# Editing a minibinder against UDP-N-acetylglucosamine kinase

The target is UDP-N-acetylglucosamine kinase from Bifidobacterium.

Target sequence: MAPFHVPVQFMLDAGRLAYGAALAVPPVLSRLAMLERYYRDRSVGLPARWTPAEAHDNAVANLPATVRAVAASLLVDRLTVIDRDGGVLYDGADPDMFAGQWERGFHRPLSAVETADARMRLARIGSLRSVPGVGTALSDPVVASIRRSLDDLA

Starting binder, our first lead: SEPESEVEVEEVEVEGVPLVVQVLRVNGRPALAVAYPLDPDAPPFSVITRLVDGEPEIEIAPAGFPEAIRRALEDADDEPYMVFTVRPEDARRR

Predicted starting complex, target first:
């Protein structure tokens, strides 16, 4: 009777570990960054991509469910939550901790310093919007939404 | 309220490298792509996966997880999307 042979597959699986990183950025900041990149590129004549506000808002609304599904999938072995500046908010293998830390970062309020910075960035976008051929009709609702979010922090 | 999720598995070739790709879909939308080499003896490299406009993009990069993450973050539009990378593990260090 040959003894059971433990498959070597177990050792090969170690070479396929998946590391995941999720950005936890408050949506007001991501909307602002999207506008900044679009108008910066347009203002210097580069091809620029406009993401429709509805598409962005739908993606934001679905992110919590997506983060939980990714965490529960077991497709990612090491899970990291990072902020925009590369700060690590979580690094581990616990799906519930990953999703919880991501949601905490995603829903966090802005500090007074961050709010002041965001207002200056929004004003800079105003200057860039004066560039011919860009138009304001597509971005007006997004600018208003950002301003409203920042004003609610005052 | 309760997301429907499924995993699809497919074989693709990226930059001449045969890969096995697992795509997680949540309510029909791609949420994550994880890729690893079909050949278990393939040289070390990193596979970076991310979603661009809801479609998976797969890039092969030199081994080095921190550098791969830095590049993925530089390419993000600061949108609230998740960025995922796949890295070969140095399991033989054990």
């Amino acid at each position: 009777m040959a003894p059971f042979h433990v498959p070597v597959q177990f050792m090969l699986d170690a070479g396929r570990l998946a590391y995941g990183a999720a950005l936890a950025v408050p949506p007001v900041l991501s909307r602002l960054a999207m506008l900044e990149r679009y108008y910066r590129d347009r203002s210097v004549g580069l091809p620029a991509r406009w993401t429709p506000a509805e598409a962005h808002d739908n993606a934001v609304a679905n992110l919590p469910a997506t983060v939980r599904a990714v965490a529960a999938s077991l497709l990612v072995d090491r899970l990291t939550v990072i902020d925009r500046d590369g700060g690590v908010l979580y690094d581990g293998a616990d799906p519930d901790m990953f999703a919880g830390q991501w949601e905490r970062g995603f829903h966090r309020p802005l500090s007074a310093v961050e709010t002041a910075d965001a207002r200056m960035r929004l004003a800079r976008i105003g200057s860039l919007r004066s560039v011919p051929g860009v138009g304001t009709a597509l971005s007006d609702p997004v600018v208003a939404s950002i301003r409203r979010s920042l004003d609610d922090l005052a | 309220s309760e997301p429907e999720s499924e995993v699809e598995v497919e074989e693709v070739e990226v930059e001449g490298v045969p890969l096995v790709v697992q795509v997680l879909r949540v309510n029909g939308r791609p949420a994550l792509a994880v890729a690893y080499p079909l050949d278990p003896d393939a040289p070390p490299f990193s596979v970076i996966t991310r979603l661009v406009d809801g479609e998976p993009e797969i890039e092969i990069a030199p081994a080095g997880f921190p550098e791969a993450i830095r590049r993925a973050l530089e390419d993000a539009d600061d949108e609230p999307y998740m960025v995922f990378t796949v890295r070969p593990e140095d399991a033989r260090r054990r």

Every structure and outcome here comes from computational prediction rather than measurement.

1. Y81F removes the hydroxyl from binder Tyr81, a strand residue resting on target Ala59. Is binding tightened or loosened? Prediction: seemingly neither, so the edit is dropped. The binder shifts, and Phe81 meets target Ala22, Val67, Val70 and Phe98. Packing lost at binder Met82 and Phe84 may offset that gain.

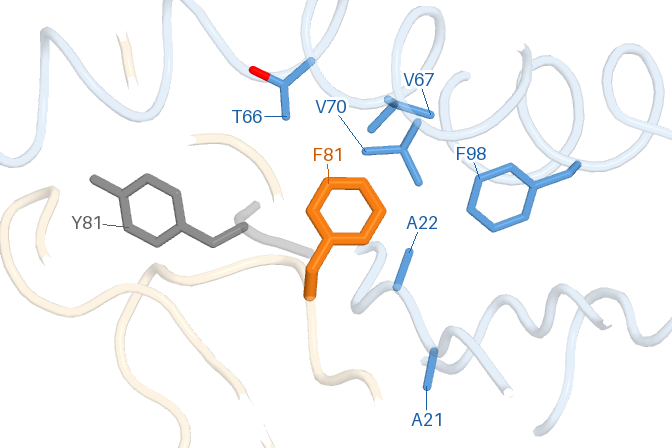
Y81F near target Ala22, Val67, Val70 and Phe98, with the old side chain overlaid in gray, the new one orange and the target blue. In every panel, a dashed line is a polar contact in that particular model; the text follows the consensus of the predictions, so the two can differ.

2. Y81F returns with F84M and R87A on the same strand. Tyr81 touches target Ala59, Phe84 lies against Gly20 and Val76, and Arg87 grazes Leu17 and Tyr19. How should binding compare with the current lead? Prediction: likely improved, and all three edits are kept. The new residues make only light contact, but the binder moves, and its backbone at Pro43 and Phe45 hydrogen-bonds to target Arg16. No single edit can take the credit.

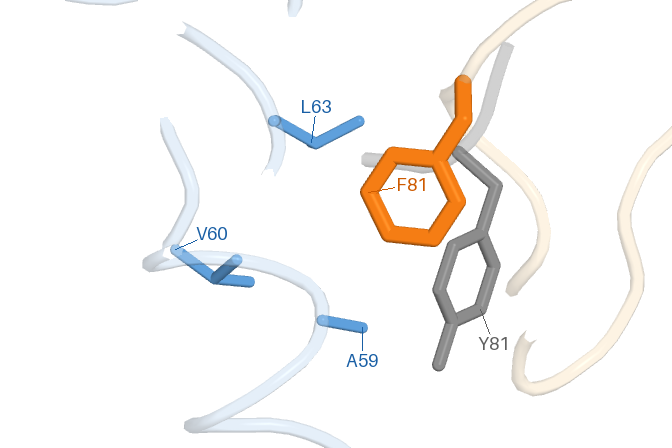
Y81F with target Ala59, Val60 and Leu63.

3. A87L enlarges binder Ala87, which brushes target Gly15 and Arg16. Does this variant hold on more tightly? Prediction: seemingly not; its grip loosens. Leucine only skims target Arg16, and both new hydrogen bonds to that residue vanish. Extra bulk here may disturb how the binder sits.

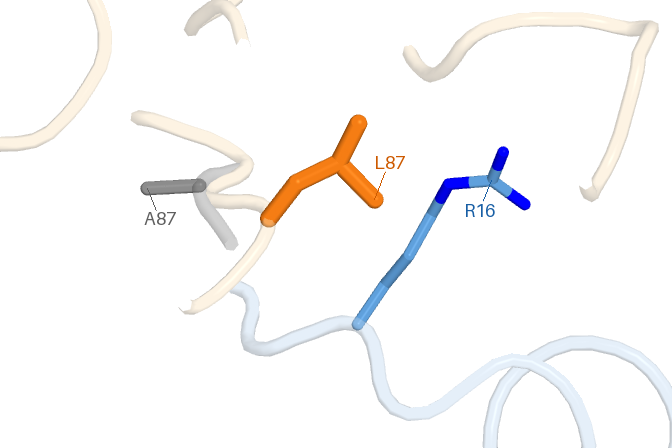
A87L overlaid beside target Arg16.

4. This round combines A31T, V34W and L73F. Binder strand residues Ala31 and Val34 lightly touch target Thr66/Val70 and Ala18/Leu75 respectively, while helix residue Leu73 meets target Ala21 and Ile82. If built, would the variant beat the current lead? Prediction: probably not; it would fall far short. The binder shifts, with Thr31 against target Thr66, Trp34 against Pro7 and Leu75, and Phe73 adding Ala22 and Leu23. Together, the larger side chains may force a poorer fit.

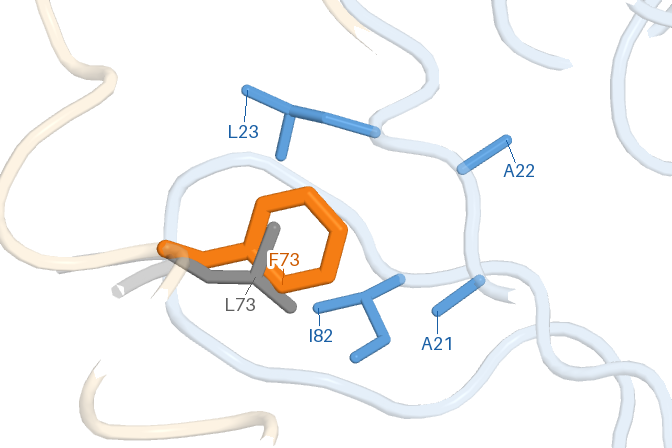
L73F with target Ala21, Ala22, Leu23 and Ile82.

5. L24A trims binder Leu24, a strand residue lying against target Val70 and Ser73. Is it worth synthesizing for tighter binding? Prediction: no, it probably binds worse. Alanine makes no lasting contact and the binder repositions, suggesting that leucine's length is needed to reach this target helix.

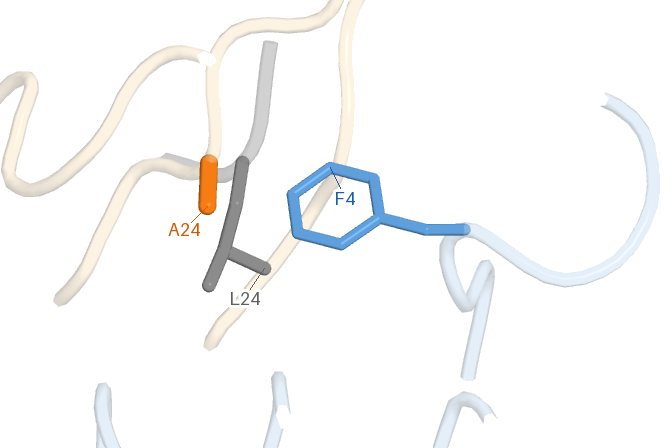
L24A overlaid near target Phe4.

6. R92E reverses the charge of binder Arg92, a loop residue grazing target Tyr19. What is the verdict? Prediction: neutral, so the current lead stands. Glutamate finds no stable partner, and the position is probably too peripheral for charge to matter.

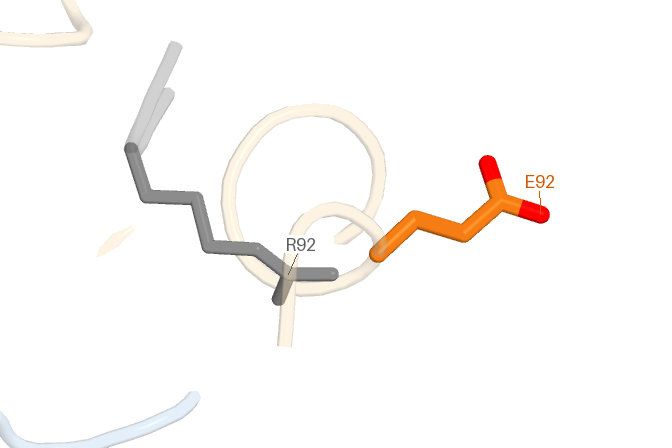
R92E overlaid, with no target residue close enough to draw.

7. V83F puts a ring on the binder strand where Val83 brushes target Tyr19 and Gly20. Does binding tighten or loosen? Prediction: it loosens, by the look of it. Phe83 reaches target Gly20, Ala21, Ala22, Val70, Val76 and Phe98, but the binder moves and loses hydrogen bonds to Arg16. Accommodating the ring may cost more than its packing returns.

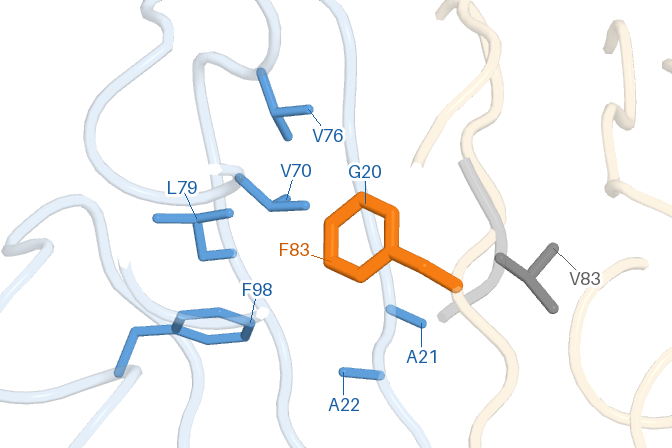
V83F among target Gly20, Ala21, Ala22, Val70, Val76 and Phe98.

8. L73S puts a small polar residue in the binder helix, where Leu73 contacts target Ala21 and Ile82. What is expected relative to the current lead? Prediction: likely improved binding, and the edit carries forward. Serine hardly reaches target Ile82, but the binder resettles, bringing its Leu51 onto target Ala59 and its Phe65 onto Gly20 and Ala21. The smaller residue may permit a better seating, even though the Pro43 and Phe45 bonds to target Arg16 are lost.

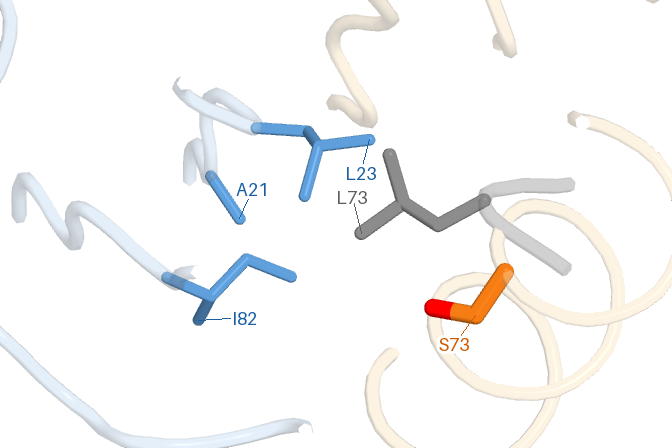
L73S with target Ala21, Leu23 and Ile82.

9. P80A, M82I and V86F come together. Binder loop residue Pro80 rests on target Leu63; along the adjoining strand, Met82 meets target Ala22 and Val70, and Val86 meets Arg16 and Ala18. Is the hold any tighter? Prediction: seemingly not; it weakens. Ala80 makes only faint contact, while Ile82 and Phe86 pack and pair backbones with target Leu23 and Tyr19 respectively. These changed partners hint at a less favorable strand alignment.

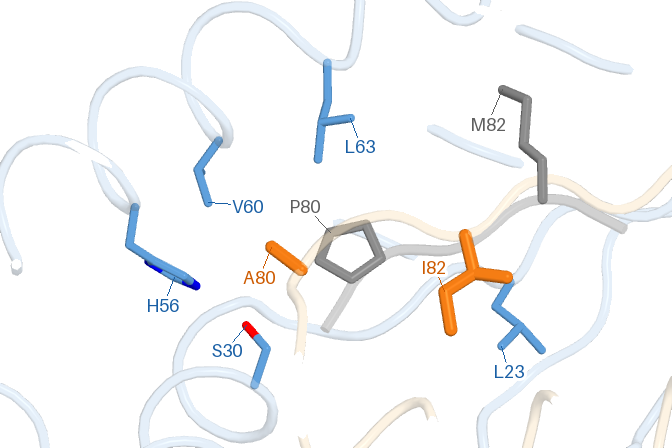
M82I and P80A overlaid near target Leu23, Ser30 and Leu63.

10. Next come Q22W, G54Q and F65L. Binder strand residue Gln22 skims target Val8 and Leu75, loop residue Gly54 skims Thr51, His56 and Ala59, and helix residue Phe65 covers Tyr19, Gly20 and Ala21. Would this variant outbind the current lead? Prediction: probably not; it would trail by a wide margin. Trp22 finds target Pro7 and Leu75, but Gln54 loses contact and Leu65 keeps only Tyr19. The shifted binder also loses Phe81's backbone bond to target Leu23. Any of the edits could be responsible.

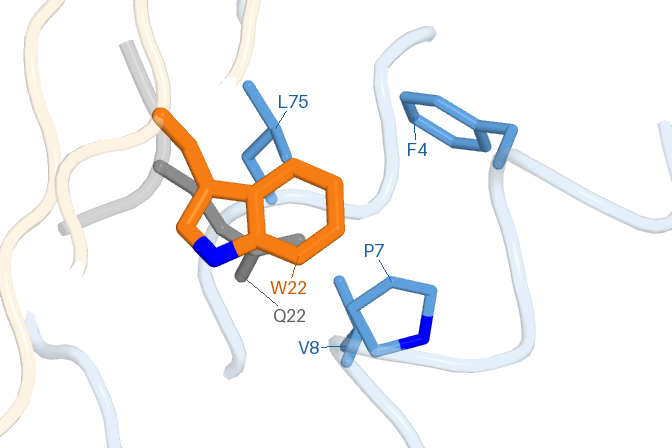
Q22W with target Phe4, Pro7, Val8 and Leu75.

11. V86F alone replaces the binder valine lying against target Arg16 and Ala18. Is it worth making for a tighter grip? Prediction: no, binding is probably weaker. Phe86 forms a backbone bond with target Tyr19 but gives up the valine's packing, and binder Asp77 loses its salt bridge to target Arg40. Compact, strand-favoring valine apparently fits better.

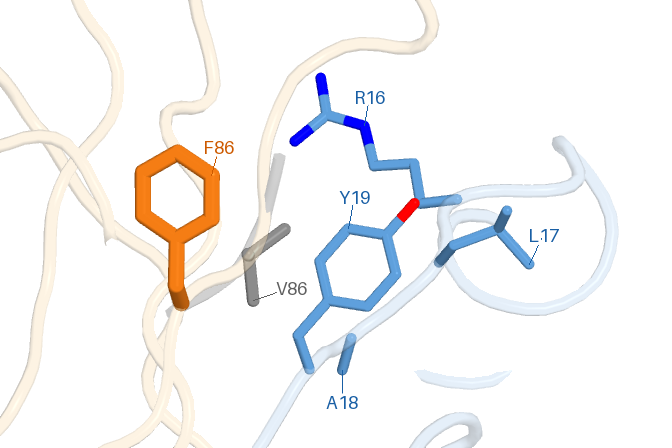
V86F with target Arg16, Leu17, Ala18 and Tyr19.

12. F45Y adds a hydroxyl to binder Phe45, a strand residue with no consistent target contact in the current lead. The verdict? Prediction: beneficial, and the edit stays. Tyr45 also stays clear of the target, though binder Glu79 gains a hydrogen bond to target His56. The effect may be indirect, since no contact at position 45 explains it.

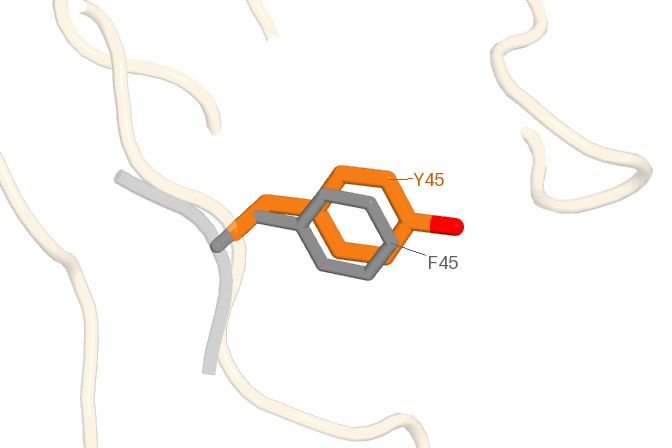
F45Y, with no target residue within drawing range.

13. This round brings V20W, E89N and R92V. Binder strand residue Val20 touches target Met11. In the binder's tail, Glu89 rests on target Leu17 and hydrogen-bonds to Gly15 and Tyr19, while Arg92 has no regular partner. Is binding tightened or loosened? Prediction: loosened, it appears. Asn89 preserves those contacts and Val92 reaches target Tyr19, but Trp20 trades Met11 for Pro7, and the bond to target His56 disappears. Tryptophan's bulk is a plausible cause, though it is not tested alone.

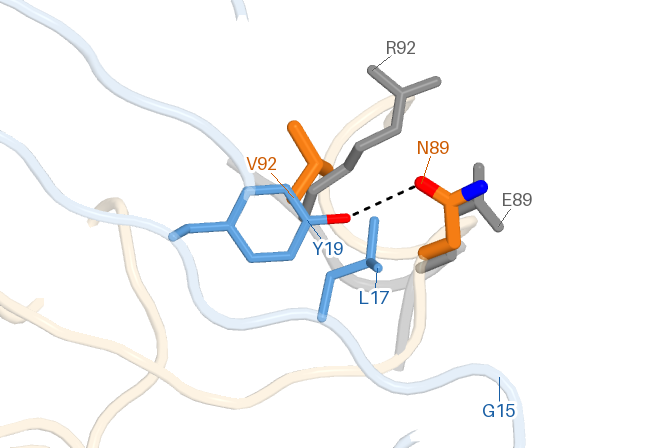
E89N and R92V with target Gly15, Leu17 and Tyr19.

14. R92L swaps the binder's unengaged Arg92 for a hydrophobic residue. How should it compare with the current lead? Prediction: likely comparable, so arginine remains. Leu92 settles against target Tyr19 as binder Ala87 and Glu89 lose their contacts with it, so the changes may cancel.

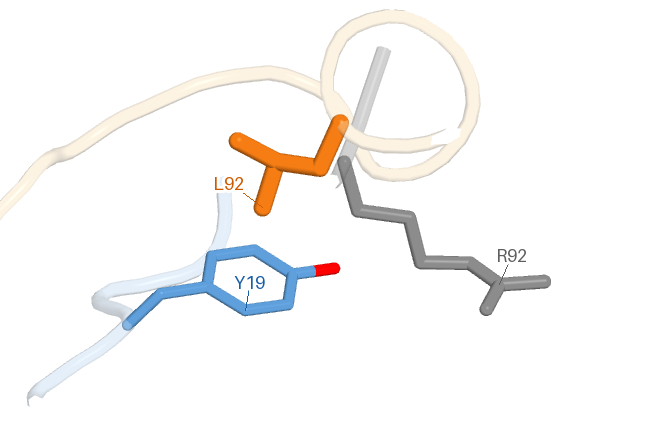
R92L beside target Tyr19.

15. L51F, F81D and R93Y arrive together. Binder strand residue Leu51 contacts target Ala59 and Val60. Phe81 pairs backbones with target Leu23 and nestles against it and Ile82, while binder loop residue Arg93 is unengaged. Does the variant grip more tightly? Prediction: seemingly not; its grip loosens greatly. The binder shifts, Phe51 moves to target Leu63, and Tyr93 stays free. Asp81 hydrogen-bonds to target Ser30 and His56 instead of Leu23. A charge probably suits the old hydrophobic patch poorly, though the other edits may contribute.

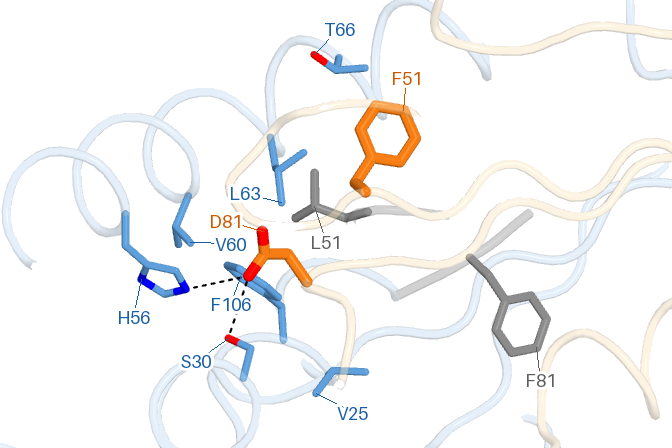
F81D and L51F overlaid near target Ser30, His56, Val60 and Leu63.

16. A87F enlarges binder Ala87, which now pairs backbones with target Leu17 and touches Tyr19. Once built, would it beat the current lead? Prediction: probably not; it would fall short. Phe87 keeps both contacts, but hydrogen bonds to target His56 and Tyr19 are lost elsewhere. As with leucine, bulk here seems to unsettle other interactions.

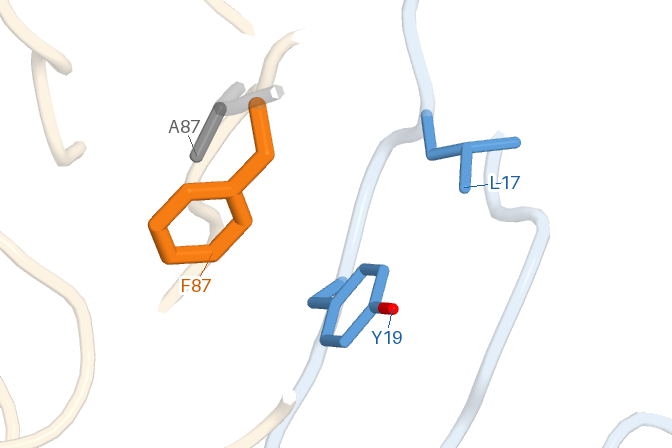
A87F with target Leu17 and Tyr19.

17. F65P puts proline in the binder helix, where Phe65 spans target Tyr19, Gly20 and Ala21. Is it worth synthesizing for stronger binding? Prediction: no, it likely binds less well. Pro65 reaches only target Tyr19. The flat ring probably covers the small glycine and alanine better, and proline may also alter the helix.

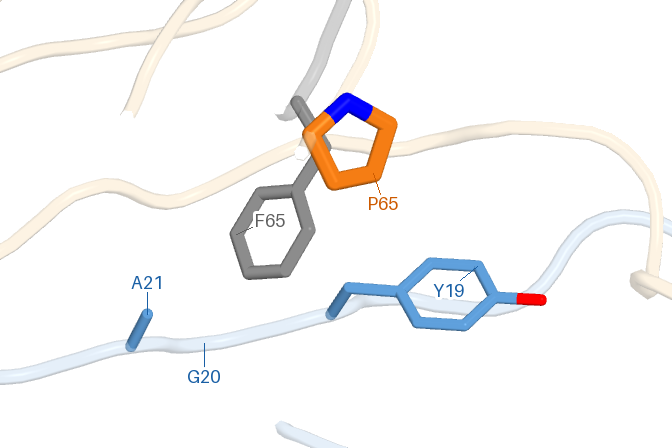
F65P with target Tyr19, Gly20 and Ala21.

The best design comes from round 12 and carries F45Y, L73S, Y81F, F84M and R87A. It is predicted to bind far better than the start, with a confidently modelled interface.

Final sequence: SEPESEVEVEEVEVEGVPLVVQVLRVNGRPALAVAYPLDPDAPPYSVITRLVDGEPEIEIAPAGFPEAIRRASEDADDEPFMVMTVAPEDARRR

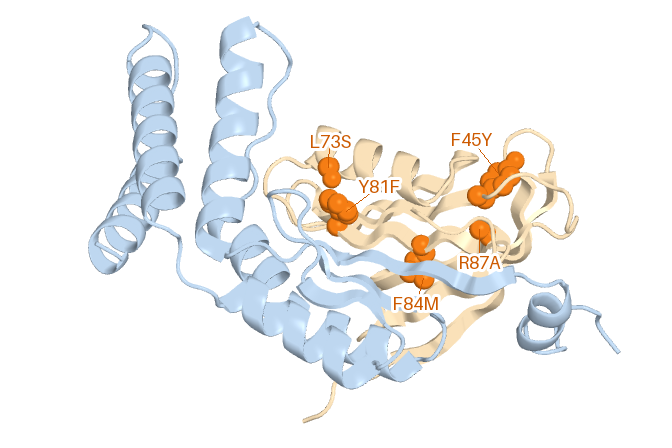
The final complex, with the target pale blue, the binder pale orange and the changed side chains as orange spheres.

What does this target want? The predictions favor a binder strand and tail paired with the target's Gly15 to Leu23 stretch, through backbone bonds from binder positions 81, 83, 85, 87 and 89. Along that strand they favor an aromatic at 81, methionine at 82 and 84, compact valine at 83 and 86, and alanine at 87, although neither methionine is tested alone.

Around the strand, the favored design sets hydrophobic Leu24 and Leu32 against target Val70, Leu51 against Ala59 and Val60, Val20 and Tyr36 against Met11, and the Phe65 ring over Gly20. Its acidic loop, Asp77 to Glu79, forms salt bridges with target arginines. Serine at binder position 73 and tyrosine at 45 appear to help indirectly, while position 92 is tolerant. The predictions discourage shortening Leu24, removing the ring at 65, enlarging 83, 86 or 87 and, less certainly, placing a charge at 81.